# Fitting a Minibinder to a Ferredoxin Domain

The starting design is an 82-residue minibinder that lays its second and third helices against a 2Fe-2S ferredoxin-type domain-containing protein from Myxococcales. All complexes here are modeled, and all outcomes are predicted from them rather than measured.

Target sequence: MPEITFESSDGSQKKTVNAPEGGALADLCDDHAAPIPFSCRSASCATCHIEVIEGADALLPPEEEELDVLDAVCSKPPKYRLACCAKLRAGAGKVIVRAQNEY

Starting design: SLSLKEVERISEKALNDQIREIKKAKTQDERRNVFMKYMKILHLLFMKVKSKRAREIIDRYMKKILLHTKRVLKRIRAAENN

Structure prediction before any mutation:
Amino acid sequence: MPEITFESSDGSQKKTVNAPEGGALADLCDDHAAPIPFSCRSASCATCHIEVIEGADALLPPEEEELDVLDAVCSKPPKYRLACCAKLRAGAGKVIVRAQNEY
Amino acid sequence: SLSLKEVERISEKALNDQIREIKKAKTQDERRNVFMKYMKILHLLFMKVKSKRAREIIDRYMKKILLHTKRVLKRIRAAENN
């Protein structure tokens, strides 16, 4: 089943979402109160920085603006992404991401 | 509640402080930490304000911090080739 799990930075909170049609991670987080912090939602900050624990290939590749922010925080895709920019493919398998910031 | 003038003043101070601190950073980890320190300050301000205009001001300064950081990294990488 296409599932994505969002974990808080310390792993104490987890939210698993069934997302058979995929979609923007930011929308999935908003709809389900996932424990990923957001601010700008426009690839200017790194508040939504995540590590992809499992299923990185299920996320659409990052665009240039996301890459600029990741570079500033010394992170590389596909292991690290910005949740505000990431989109889940339809029909994806299991995905697990973990916040890198605590707020 | 904070006025737009106060939001801009706080955001500009964060940018100026970030510019000053990143010059002193000597390692990649230090530069990352300086970037995140000031983005966290702006994030907390962003969550405190409610108006679209205040949030647009903060986002503009977040973009300025990112742009300056890109310039610093580009300069460092160019210097490593010389």
């Amino acid at each position: 089943m296409p599932e994505i799990t969002f974990e808080s930075s310390d792993g104490s909170q987890k939210k698993t979402v069934n997302a058979p049609e995929g979609g923007a991670l930011a929308d999935l987080c908003d709809d389900h109160a996932a424990p990923i912090p957001f601010s700008c939602r426009s690839a200017s900050c790194a508040t939504c920085h995540i590590e992809v624990i499992e299923g990185a290939d299920a996320l659409l590749p990052p665009e240039e603006e996301e890459l600029d922010v990741l570079d500033a925080v010394c992170s590389k895709p596909p292991k690290y992404r910005l949740a505000c920019c990431a989109k889940l493919r339809a029909g994806a398998g299991k995905v697990i991401v973990r916040a890198q910031n605590e707020y | 509640s904070l006025s737009l003038k106060e939001v801009e003043r706080i955001s500009e101070k964060a940018l100026n402080d970030q510019i000053r601190e990143i010059k002193k950073a000597k390692t990649q980890d230090e530069r990352r930490n300086v970037f995140m320190k000031y983005m966290k300050i702006l994030h907390l301000l962003f969550m405190k304000v409610k108006s679209k205009r205040a949030r647009e001001i903060i986002d503009r300064y977040m973009k300025k911090i990112l742009l300056h950081t890109k310039r610093v990294l580009k300069r460092i990488r160019a210097a490593e080739n010389n």

On helix 2, the binder's F35 and M36 cover target V73, while H43 and F46 meet the loop at target S39. On helix 3, L66 lies between target S44 and V69, and K70 and R77 form salt bridges with target D68 and D71. Below, residues belong to the binder unless marked as the target's.

## Along the target's helix and neighboring loop

What happens when M47V and L66I put a beta-branched side chain on each contacting helix?

Result: The mutant scores below the start. V47 gives up a marginal contact with target F38, while I66 keeps target S44 and V69 and adds target D68. These contacts do not clearly explain the decline, though both new residues favor helices less.

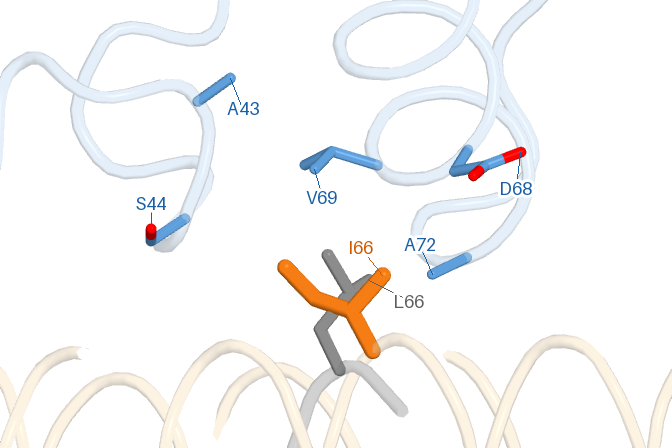
L66I beside target S44, D68 and V69, with the old side chain gray, the new one orange and target residues blue. In every panel, a dashed line is a polar contact in that particular model; the description keeps to bonds found in a majority of the models.

How does the design respond to R32K on helix 2 with R77P on helix 3?

Result: The predicted effect is negative. K32 still rests against target V73 and C74, but proline removes the salt bridge to target D71 and may disturb the helix.

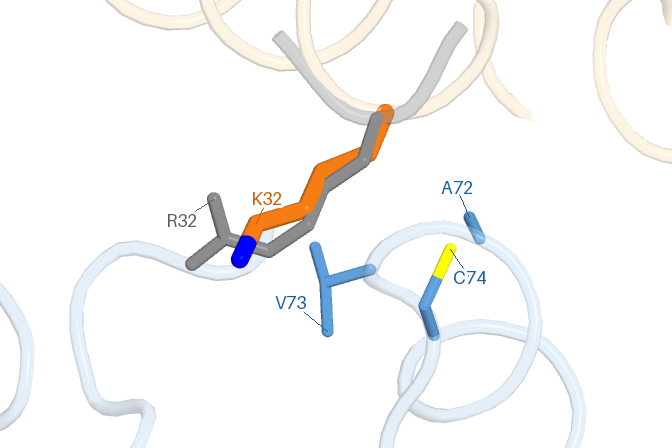
R32K next to target V73 and C74.

What about L66G and R77F, both on helix 3?

Result: This pair is far inferior to the start by the score. Glycine has no side chain to lay against target S44 and V69, and phenylalanine cannot pair with the charge of target D71. Neither keeps a lasting contact.

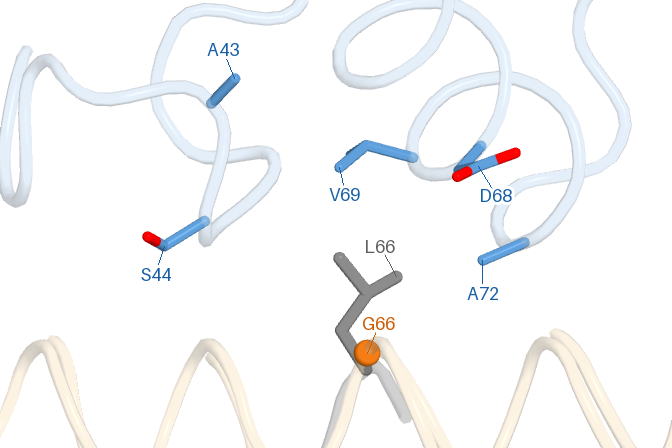
L66G opposite target S44 and V69.

Suppose two hydrophobic contacts become charged, through F46K and L66E?

Result: The mutant scores far below the start. It cannot be placed reliably on the target, so its contacts are unknown. Repulsion between E66 and the acidic target helix is one possibility.

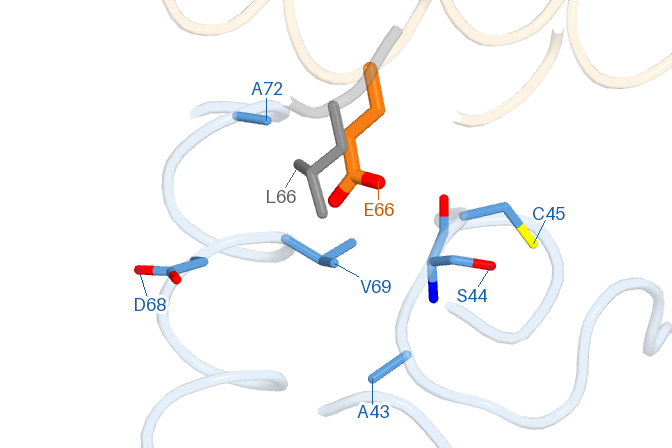
L66E near target S44, D68 and V69.

What follows from shortening three side chains with F46A, K70G and L73A?

Result: The predicted effect is strongly negative, and the binding arrangement becomes uncertain. The original side chains meet the target at S39 and C40, D68, and D71 respectively, so trimming them together probably removes too much interface.

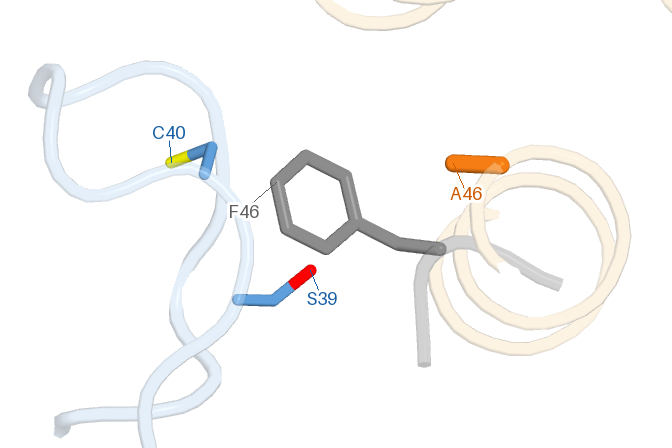
F46A beside target S39 and C40.

How do two leucines on helix 2, F35L and M36L, compare with the start?

Result: They are far inferior by the score. L35 retains target A72 but loses target V73, while L36 retains target V73 but loses target A46. Shape and reach seem to matter along with hydrophobicity.

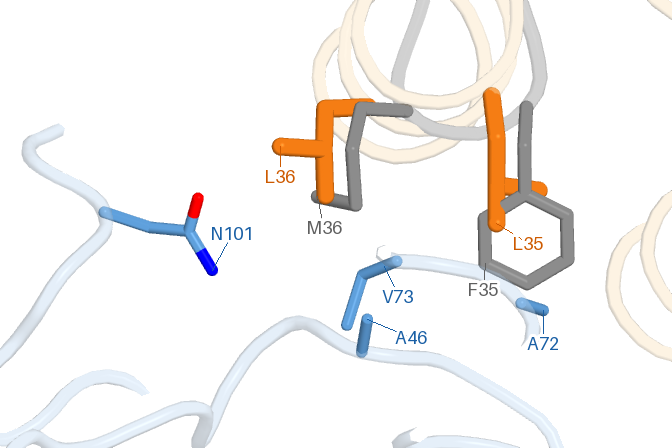
F35L and M36L facing target A46, A72 and V73.

What do the polar substitutions F46Q and L66R bring?

Result: The mutant scores below the start. R66 keeps leucine's contacts and adds a salt bridge to target E65 and a hydrogen bond to the backbone of target A43. However, Q46 trades aromatic packing for a hydrogen bond to target S39, and D59 loses its bonds to target S42 and S44. The losses may outweigh the gains.

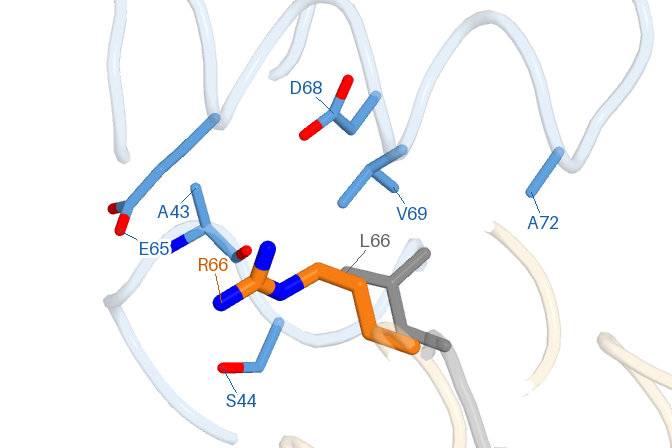
L66R among target A43, S44, E65 and V69.

And K63R together with L66K?

Result: This mutant scores above the start and becomes the current lead. K66 hydrogen-bonds to the backbone of target A43 and pairs with target E65, still lying against target S44 and V69. Lysine's hydrocarbon stem and charged tip plausibly suit this mixed surface. R63 only grazes the target loop. Arginine at 66 makes the same contacts, so keeping F46 may be part of the difference.

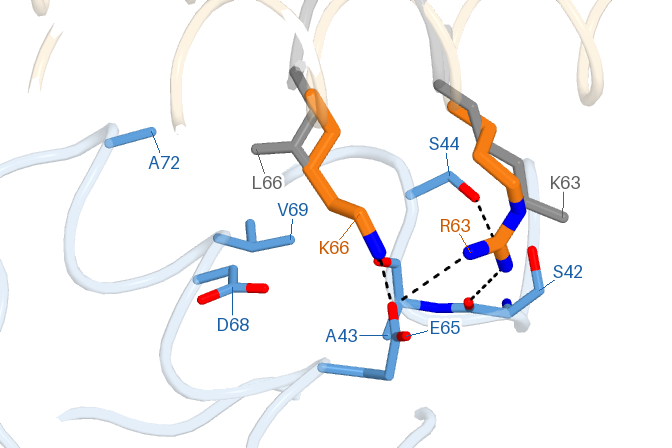
L66K and K63R with target S42, A43, S44 and E65.

## Around target C40 and V73

What comes of adding M36L, D59T and L67K to the current lead?

Result: The predicted effect is positive, and all three carry forward. T59 exchanges a hydrogen bond to target S42 for packing against target C40. L36 keeps only target V73, and K67 makes no regular contact. Credit cannot be divided, but M36L is evidently tolerable here, with F35 in place.

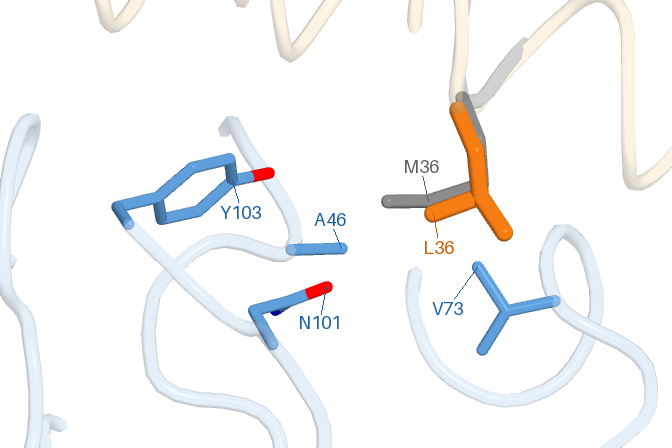
M36L near target A46 and V73.

How does the combination of L36W, K70P and R77H fare?

Result: It scores far below the current lead. W36 reaches further, adding target A46 and N101, but the salt bridges from 70 and 77 to target E64, D68 and D71 disappear. Proline may also distort helix 3.

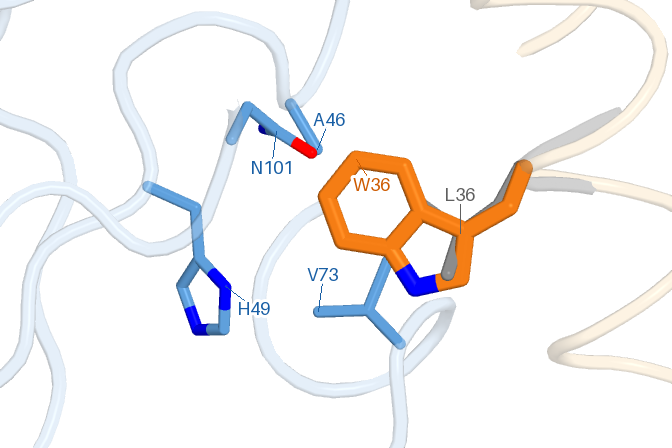
L36W among target A46, V73 and N101.

What if R32Q accompanies K66L, a return to leucine?

Result: By the score, the mutant is far inferior to the current lead. Q32 preserves arginine's contacts with target V73 and C74. L66 touches only target V69, losing the bonds to target A43 and E65, which makes it the likelier cause.

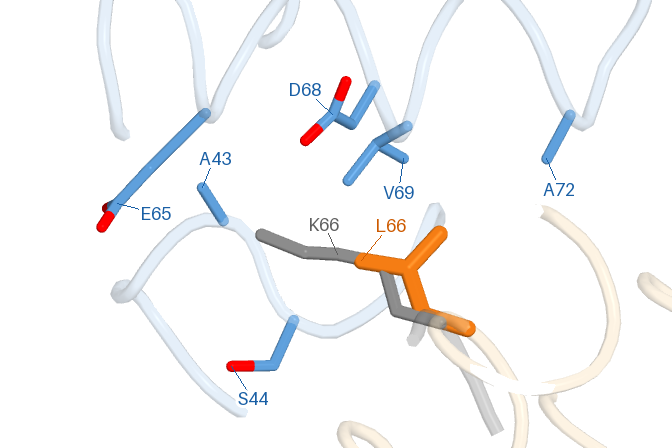
K66L opposite target A43, E65 and V69.

Where do Q18F on helix 1 and T59V and V72T on helix 3 leave the design?

Result: The mutant is superior by the score and becomes the current lead. V59 meets target C40 as threonine does, with a methyl replacing the hydroxyl, which may suit the cysteine better. Positions 18 and 72 have no persistent target contact before or after, so the contacts leave the gain unexplained.

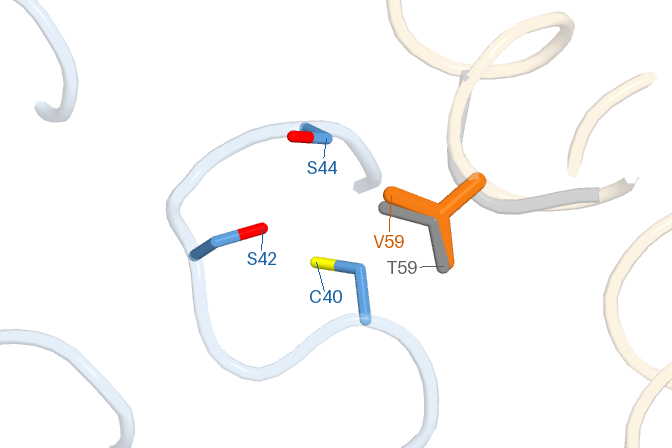
T59V beside target C40, S42 and S44.

## Across both contacting helices

What is the effect of R32K, M39I and L73A together?

Result: The predicted effect is large and negative. K32 lacks arginine's hydrogen bond to the backbone of target V73, and A73 scarcely reaches target D71. Either loss could matter, while I39 keeps methionine's contact with target C45.

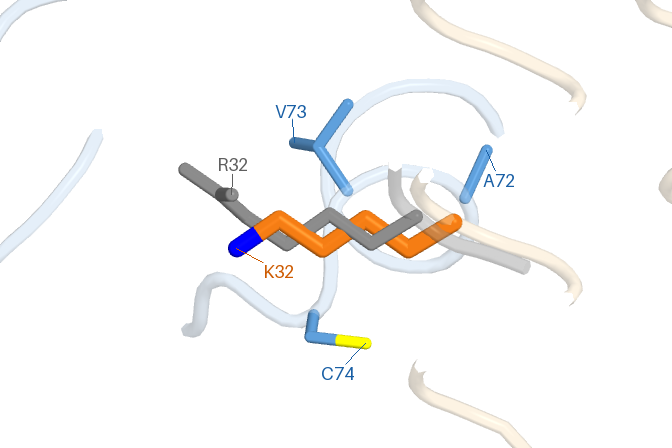
R32K alongside target A72, V73 and C74.

How about F46T, M62L and R63N, all facing the target's loop?

Result: The mutant scores far below the current lead. L62 still meets target S44 and C45, and N63 still hydrogen-bonds to target S44. T46 all but loses target S39, suggesting again that the large ring is useful. K66 also loses its bond to the backbone of target E65.

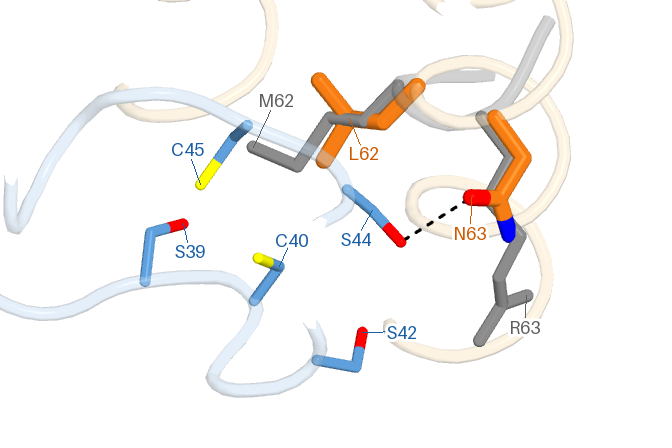
M62L and R63N near target S42, S44 and C45.

What happens with M39S, M47F and K70Y?

Result: This set is far inferior to the current lead by the score. F47 gains packing against target F38, but the short S39 only brushes target C45, and Y70 touches target D68 without a salt bridge. The added contact apparently cannot compensate.

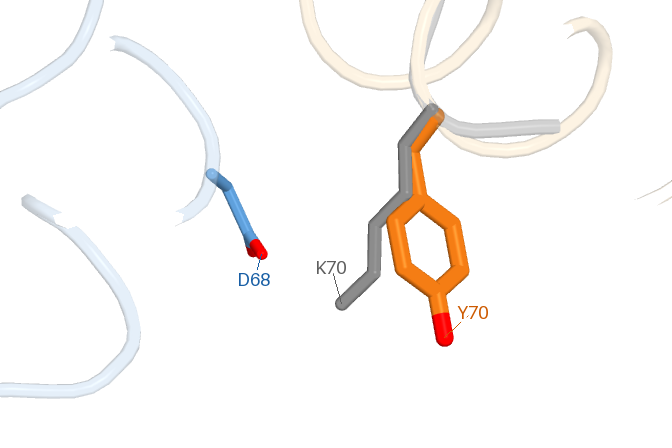
K70Y next to target D68.

How does the interface take F35W, V59H and K66P?

Result: The predicted effect is strongly negative, and no dependable placement emerges. Proline removes the charge that pairs with target E65 and may bend helix 3. The larger residues at 35 and 59 might also crowd target V73 and C40.

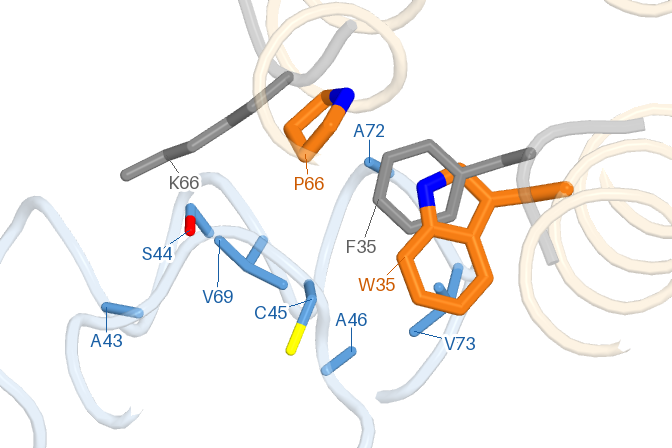
F35W and K66P with target A43, V69, A72 and V73.

What do F35E, R63K and K70G do?

Result: The mutant scores far below the current lead, and its position on the target is unresolved. Plausibly, glutamate suits the nonpolar target A72 and V73 poorly, while glycine forfeits the salt bridge to target D68 and loosens the helix.

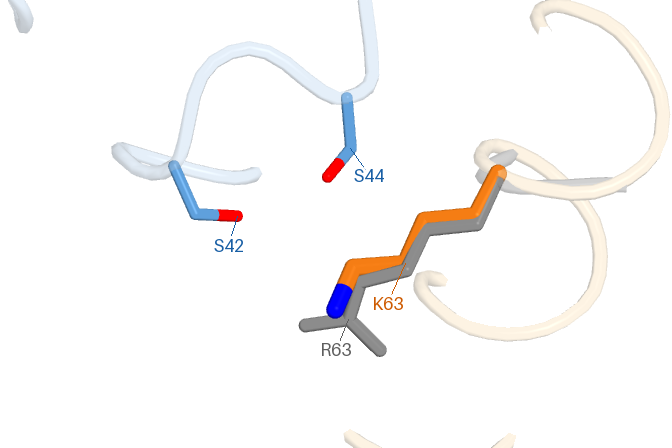
R63K near target S42 and S44, with the mutant laid onto the earlier design's pose.

## What the target wants

The best design overall carries Q18F, M36L, D59V, K63R, L66K, L67K and V72T. It scores far above the start, and its interface is predicted with confidence.

Final design: SLSLKEVERISEKALNDFIREIKKAKTQDERRNVFLKYMKILHLLFMKVKSKRAREIIVRYMRKIKKHTKRTLKRIRAAENN

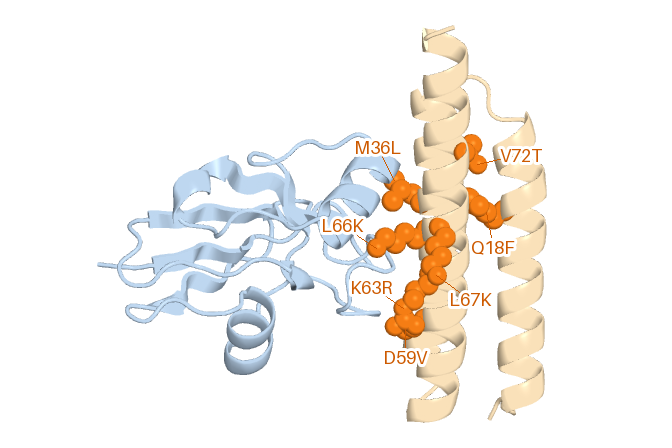
The final complex, with the target pale blue, the binder pale orange and side chains changed from the start as orange spheres.

Because every mutant combines substitutions, preferences at single positions are inferences. On helix 2, the predictions favor substantial hydrophobic side chains: phenylalanine at 35 over target A72 and V73, methionine at 39 against target C45, and phenylalanine at 46 beside target S39. Arginine at 32 adds a hydrogen bond to the target's backbone.

On helix 3, they favor a small uncharged residue at 59 against target C40, leucine at 73, and a row of positive charges, with K66, K70 and R77 facing target E65, D68 and D71. They disfavor removing those charges, shrinking the hydrophobic anchors, placing acidic residues at 35 or 66, and putting glycine or proline into helix 3.